# Mutational analysis of a minibinder against an Orf172 DNA-binding domain

The binder covered the target's extended N-terminal segment and an adjoining surface of strands, helices and loops rich in charged side chains. The target was a bacteriophage T5 Orf172 DNA-binding domain-containing protein from an unclassified Mesorhizobium, and the sequence used may represent one domain of it. All structures and effects on binding were computed with a model, and none was measured.

Target sequence: MTIIRKHGPRPVREDPGFVYVMTAEHGGVKIGMSTDPTRRCKAVNRNKAIKAVVVFQRHFADHDDAERLTHIALAKWRLSGEWYSCPVEAAVAAVEALPA

Starting binder, 93 residues: GPPSFDDALYMMSAELDRKLDIDEDLDLIISILKKLGINNPEVKSQGDDHVKFRAEDKNGIVYVEARVDGKILTFFVGEDLYNQFPDEIVIPN

Predicted starting complex, target first:
Amino acid sequence: MTIIRKHGPRPVREDPGFVYVMTAEHGGVKIGMSTDPTRRCKAVNRNKAIKAVVVFQRHFADHDDAERLTHIALAKWRLSGEWYSCPVEAAVAAVEALPA
Amino acid sequence: GPPSFDDALYMMSAELDRKLDIDEDLDLIISILKKLGINNPEVKSQGDDHVKFRAEDKNGIVYVEARVDGKILTFFVGEDLYNQFPDEIVIPN
Repeated sequence: MTIIRKHGPRPVREDPGFVYVMTAEHGGVKIGMSTDPTRRCKAVNRNKAIKAVVVFQRHFADHDDAERLTHIALAKWRLSGEWYSCPVEAAVAAVEALPA
Repeated sequence: GPPSFDDALYMMSAELDRKLDIDEDLDLIISILKKLGINNPEVKSQGDDHVKFRAEDKNGIVYVEARVDGKILTFFVGEDLYNQFPDEIVIPN
């Protein structure tokens, strides 16, 4: 038996870390967030045919917000989940355009 | 404006009987969402310890974030959905 309790409004806080861009051998471009993109990339590749590599990462004071804005900027290229059909350069440019 | 993750401003949580991992326990999290009336979740973003879903409730599209910290599972939902729940929600195993 699990009991869920209400706690009111979520606290406002910054969430520092990286937004990353990964490419995959047979996939598209992945946009995500992590405090350690190299470790996250290993998790992405575990038990999968996808051979993803980190090709870009940028630190933000609020990486959750930065990732959200990046997904919005690239929305027209979205395939599924966090994967995009955009050129890698477009994904990198979208992340670089954000305020840190 | 249209619903988005910016609406997921209300917090509710449970303490489970073991440490959670966002990747390994994703199916458990989805099963709990279903029991809350939050159906057809689609992962839109996933960080180290949280996942953001686009899903559906009885009223249409909703955006939900789930976050894990040790044994604590926290959901963030919109105000309308939040206000539909009692202060404590019992989920049978």

In the starting complex, binder strands 1 and 6 paired with the target's N-terminal segment through backbone hydrogen bonds, while strands 2 to 4 faced the charged surface. Each step introduced mutations into the reference, meaning the best binder so far, and was compared with it.

## 1. M12L

M12L left predicted affinity essentially unchanged and was not retained. In binder strand 1, Met12 had rested against target Ile4 and Lys6, whereas leucine reached only Lys6. A few contacts elsewhere also disappeared, but the similarly hydrophobic side chain appeared to be an adequate substitute.

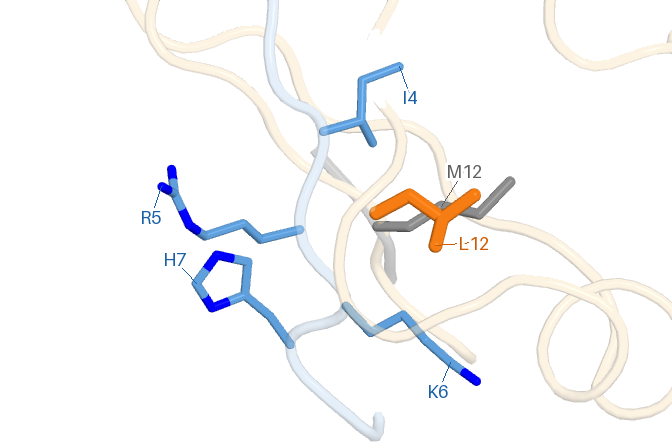
M12L beside target Ile4, Arg5, Lys6 and His7, with the old side chain gray, the new one orange and target residues blue. These views use one predicted model apiece and draw its polar contacts as dashes; only those that persist from model to model count as bonds in the text.

## 2. K44M

With K44M, predicted affinity was higher, and this variant became the reference. Lys44, in binder strand 2, had formed a backbone hydrogen bond with target Arg78 while bringing two positive charges together. Methionine lay against the arginine instead. A flexible nonpolar chain can contact arginine's hydrocarbon stem, and this packing may have supplied the gain.

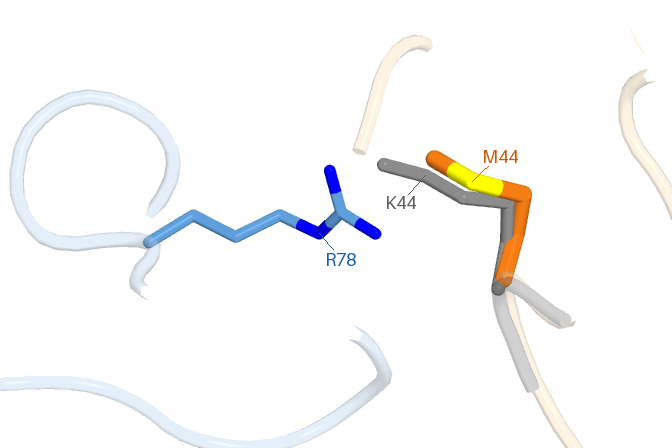
K44M beside target Arg78.

## 3. E65Y and I91K

Combining E65Y and I91K gave much lower predicted affinity, and both were discarded. Binder Glu65, in strand 4, had formed a salt bridge with target Arg10. Binder Ile91, in strand 6, had paired with the backbone of target Thr2 and contacted the Thr2 and Ile4 side chains. The variant could not be placed reliably, so its contacts were unknown, as was each mutation's share of the loss.

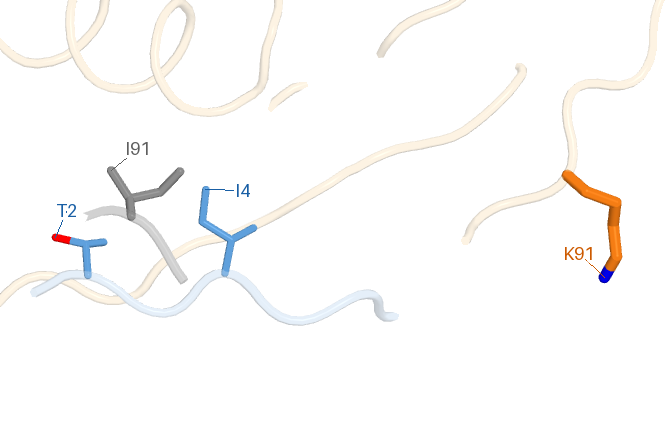
I91K near target Thr2 and Ile4, with the variant laid onto the earlier design's pose.

## 4. Q46D and D87N

Q46D and D87N together raised predicted affinity and were carried forward. In binder strand 2, Gln46 had made a backbone hydrogen bond with target Glu82. Aspartate formed salt bridges with target Lys30 and Arg40, despite lying near the acidic Glu82. Binder loop residue 87 kept its backbone pairing with target Lys6. Elsewhere, binder Asp21 and Glu24 gained salt bridges to target Arg46, while binder His50 lost a hydrogen bond to target Asp64. The added charge pairing may have helped, but neither mutation was tested alone.

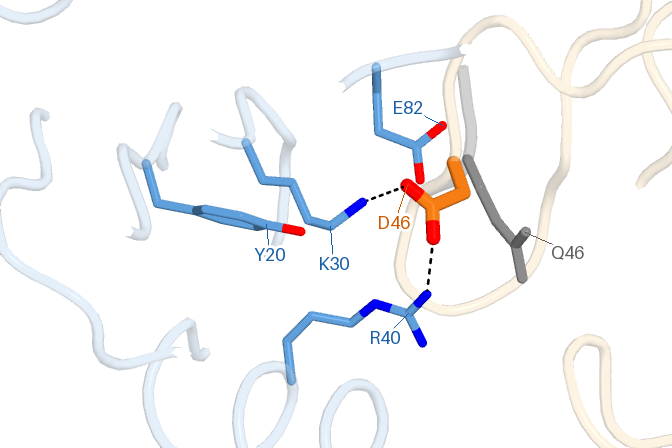
Q46D among target Tyr20, Lys30, Arg40 and Glu82.

## 5. E65N and I91Q

Predicted affinity was far lower with E65N and I91Q, and the reference stood. Binder Asn65 only grazed target Arg10, forfeiting the salt bridge. Binder Gln91 preserved the backbone pairing with target Thr2 and the contact with Ile4, but no longer packed against Thr2. As in step 3, an acid and a hydrophobic residue were removed together, so either or both could have mattered.

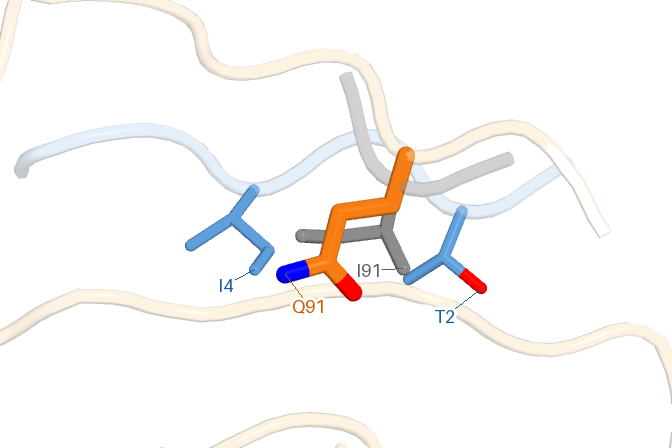
I91Q beside target Thr2 and Ile4.

## 6. E42Y

E42Y lowered predicted affinity and was dropped. Glu42, in binder strand 2, had made only slight contact with target Ser80 and Gly81. Tyrosine hydrogen-bonded to Ser80 and to the backbone of Gly81, against which it also rested. However, binder Met44 lost its packing against target Arg78, suggesting that the bulky ring gained its contacts at a neighbor's expense.

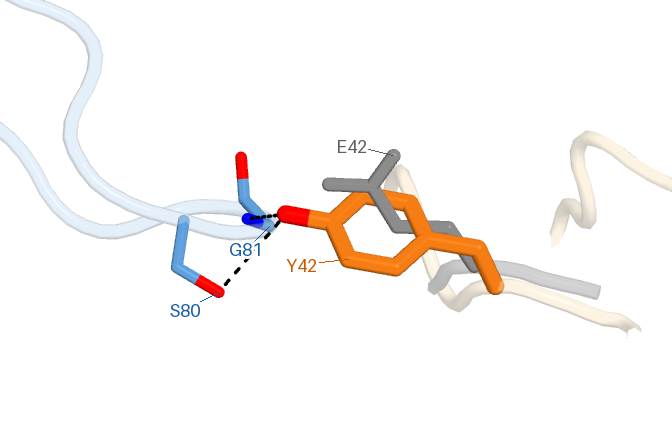
E42Y beside target Ser80 and Gly81.

## 7. H50R

The H50R variant had higher predicted affinity and replaced the reference. His50, in binder strand 3, had leaned against target Met33. Arginine kept that contact and added salt bridges to target Asp15 and Asp64, and binder Arg67 also paired with Asp64. A long cationic side chain probably suited this site by lying along the methionine while reaching both carboxylates.

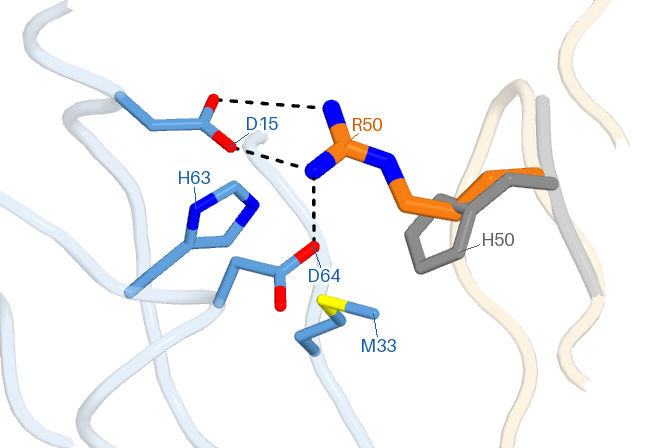
H50R among target Asp15, Met33, His63 and Asp64.

## 8. G47V

G47V sharply lowered predicted affinity and was not kept. Gly47, in the binder loop between strands 2 and 3, had only brushed target Met33 and Arg40. Valine packed against Met33, but binder Asp6, Glu42 and Met44 lost contacts with target Arg68, Gly81 and Arg78, respectively. The turn may have needed glycine's small size or backbone freedom, neither of which a β-branched residue offers.

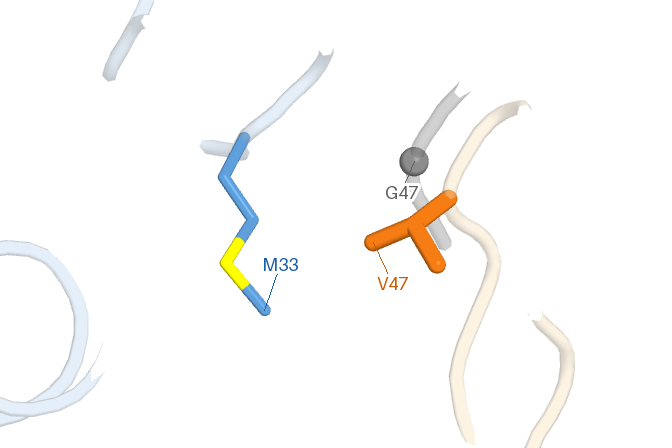
G47V beside target Met33.

## 9. N87I and V90G

N87I with V90G produced much lower predicted affinity, leaving the reference in place. Binder Asn87 had paired with the backbone of target Lys6, and binder Val90, in strand 6, had covered target Met1. Neither replacement held a persistent contact. The binder was repositioned, and its Ala8 and Leu9 lost their backbone hydrogen bonds to target Arg10. Disturbed strand pairing was a plausible cause, though it could not be assigned to one mutation.

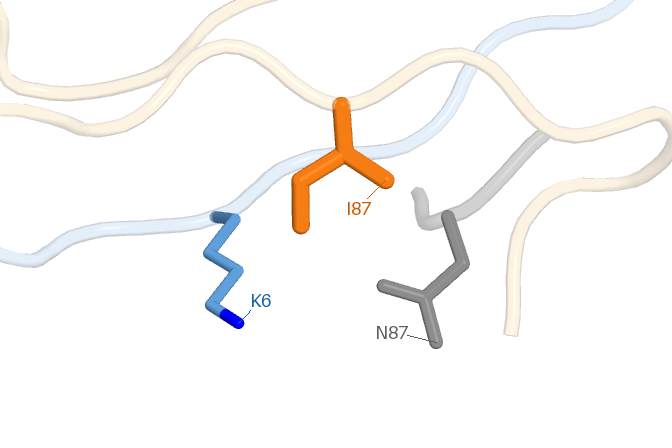
N87I near target Lys6, with the old binder laid onto the new pose.

## 10. E24I

Predicted affinity fell steeply with E24I, which was discarded. In the reference, binder loop residue Glu24 was only marginally in contact with target Arg46. Isoleucine instead lay loosely near target Thr2 in a rearranged complex that lacked the backbone pairing of binder Leu9 with target Arg10. The slight original contact did not explain so large an effect.

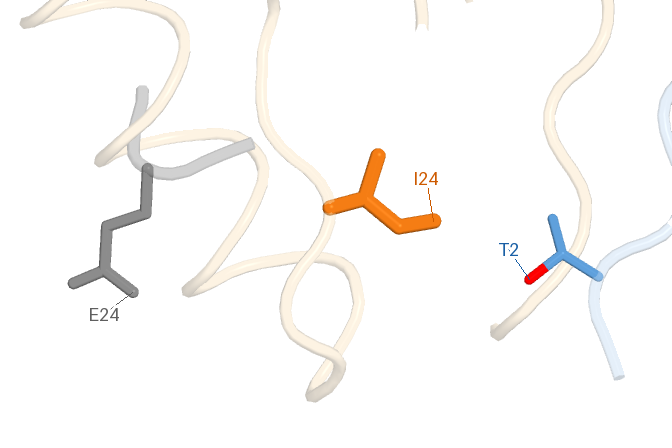
E24I near target Thr2, with the old binder laid onto the new pose.

## 11. E24L and I91V

For E24L plus I91V, predicted affinity was far lower, and neither was retained. Binder Leu24 had no stable partner on the target. Binder Val91 still touched target Ile4 but lost its backbone pairing and packing with Thr2. The binder again moved and gave up its backbone bonds to target Arg10. Given step 10, a hydrophobic residue at binder position 24 might have been sufficient, leaving the role of I91V unresolved.

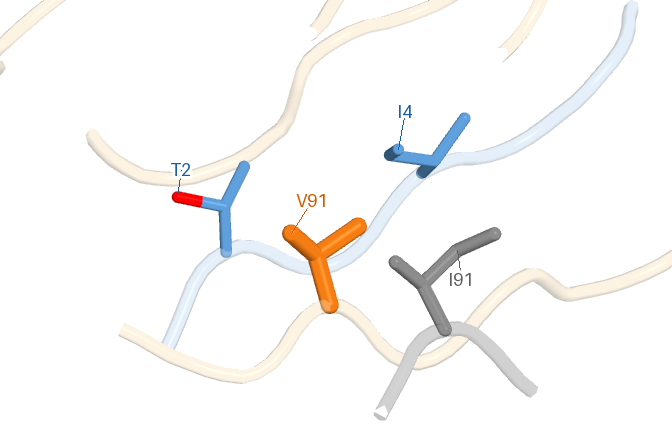
I91V near target Thr2 and Ile4.

## 12. F85D

F85D led to much lower predicted affinity and was set aside. Binder Phe85, in the loop preceding strand 6, had formed a backbone hydrogen bond with target Lys6. Aspartate made no lasting contact, and binder strand 1 slipped toward the target's N terminus. Because the lost bond involved the backbone, the aromatic ring may have acted indirectly, by holding the loop in shape.

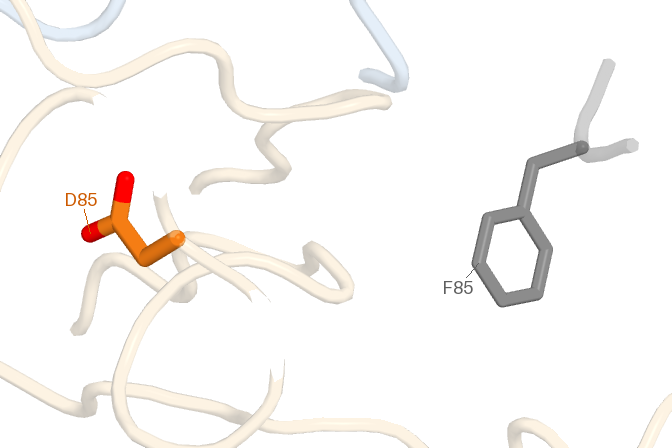
F85D, with the old binder laid onto the new pose and no target residue close enough to be drawn.

## 13. K52N and I89V

The pair K52N and I89V markedly lowered predicted affinity and was not adopted. In binder strand 3, Lys52 had formed a salt bridge with target Asp64, which the shorter, neutral asparagine scarcely reached. In strand 6, Val89 maintained backbone pairing with target Ile4 but lost the packing that isoleucine had provided. Either loss could have contributed, and new contacts elsewhere apparently did not compensate.

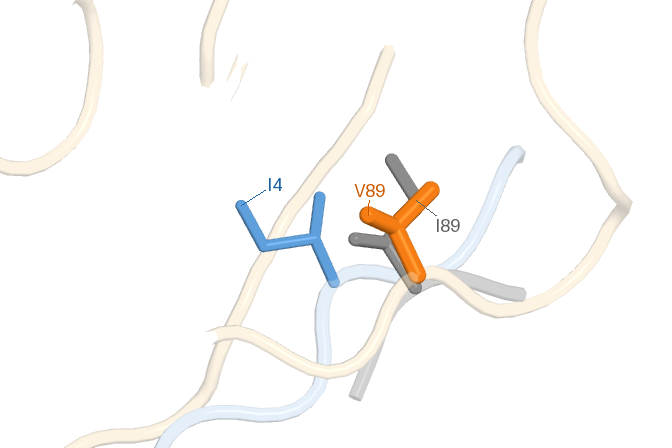
I89V beside target Ile4.

## 14. D46H

Predicted affinity was about the same with D46H, so the reference kept aspartate. Binder His46 gave up the salt bridges to target Lys30 and Arg40, but packed against and hydrogen-bonded to Arg40 and made a backbone hydrogen bond with target Glu82. A negative charge therefore seemed dispensable here when other interactions with Arg40 replaced it.

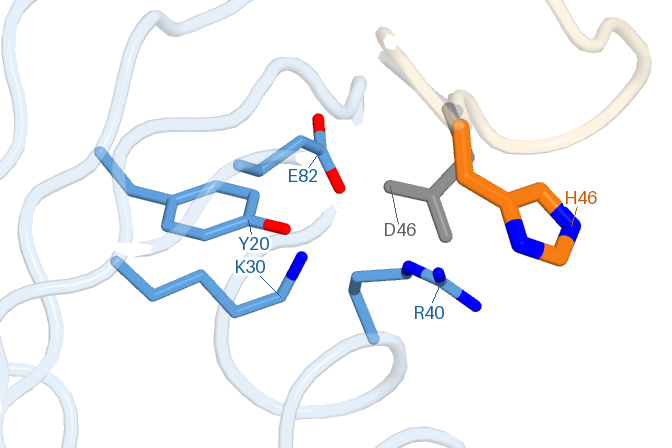
D46H among target Tyr20, Lys30, Arg40 and Glu82.

## 15. M44R

M44R made no appreciable difference to predicted affinity, and methionine stayed. Binder Arg44 put a positive charge back beside target Arg78, yet packed against both Arg78 and Gly81. Charge repulsion alone was thus an unlikely explanation for step 2. Methionine and arginine shared a packing contact with Arg78 that lysine had lacked.

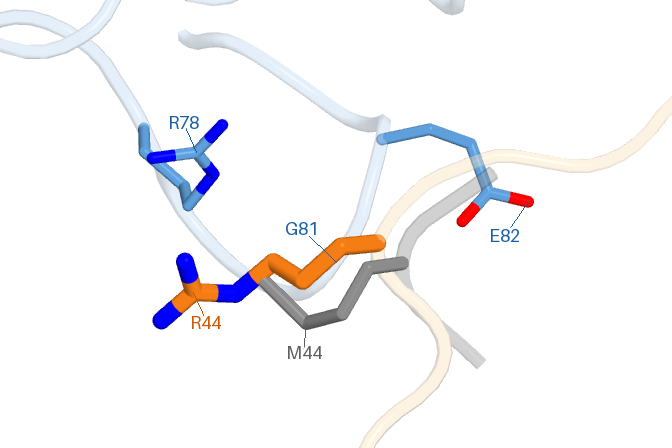
M44R beside target Arg78, Gly81 and Glu82.

## 16. R50Q

R50Q resulted in lower predicted affinity and was not carried forward. Binder Gln50 still lay against target Met33 and hydrogen-bonded to target Asp64, but the salt bridges from this position were gone, although binder Arg67 picked up target Asp15. Since histidine, glutamine and arginine all contacted Met33, arginine's advantage probably came from its charge and reach.

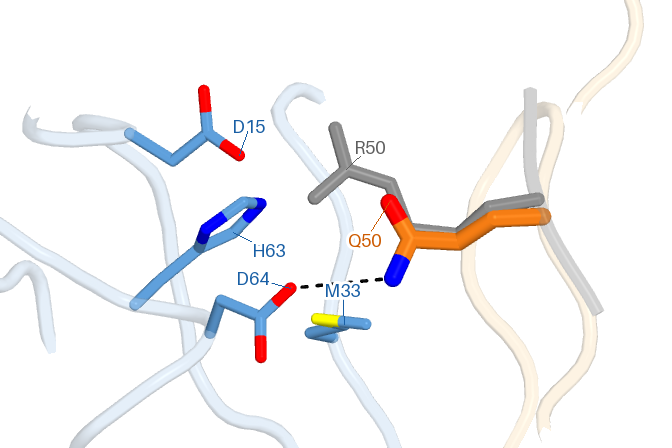
R50Q among target Asp15, Met33, His63 and Asp64.

## Final design and interface preferences

The best design was the reference established in step 7, carrying K44M, Q46D, H50R and D87N. Its interface was modelled with confidence, and its predicted affinity was much higher than that of the starting binder.

Final binder: GPPSFDDALYMMSAELDRKLDIDEDLDLIISILKKLGINNPEVMSDGDDRVKFRAEDKNGIVYVEARVDGKILTFFVGEDLYNQFPNEIVIPN

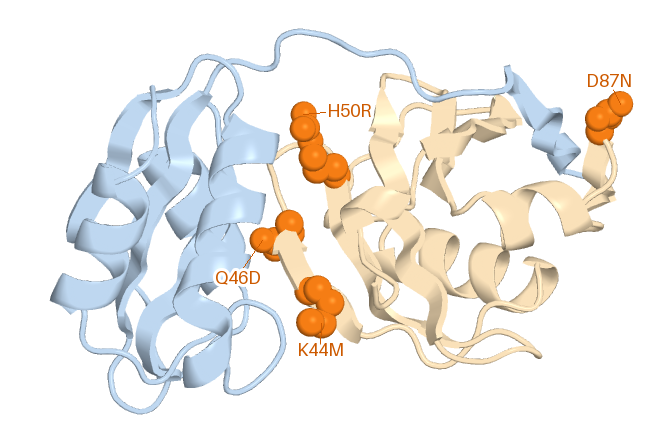
The whole final complex, with the target pale blue, the binder pale orange and side chains that differ from the start as orange spheres.

The predictions favored a binder that held the target's N-terminal segment between strands 1 and 6, through backbone bonds from binder residues 8, 9, 11, 13, 87, 89 and 91. Binder Ile89 and Ile91 supplied hydrophobic packing around target Ile4, while Lys52 and Glu65 paired with target Asp64 and Arg10. These four were changed only in double mutants, so the case for keeping each was tentative.

On the charged surface, the predictions favored arginine at binder position 50, facing target Asp15, Met33 and Asp64. Position 44 suited a long side chain that packed against target Arg78, either methionine or arginine. Aspartate and histidine served comparably at position 46, both engaging target Arg40, and position 12 accepted methionine or leucine.

The changes to avoid, according to the predictions, were tyrosine at binder position 42, valine in place of Gly47, aliphatic replacements for Glu24, aspartate in place of Phe85, and the combination of N87I and V90G. Loop residues with little direct side-chain contact appeared worth preserving, because replacing them could cost interactions across the interface.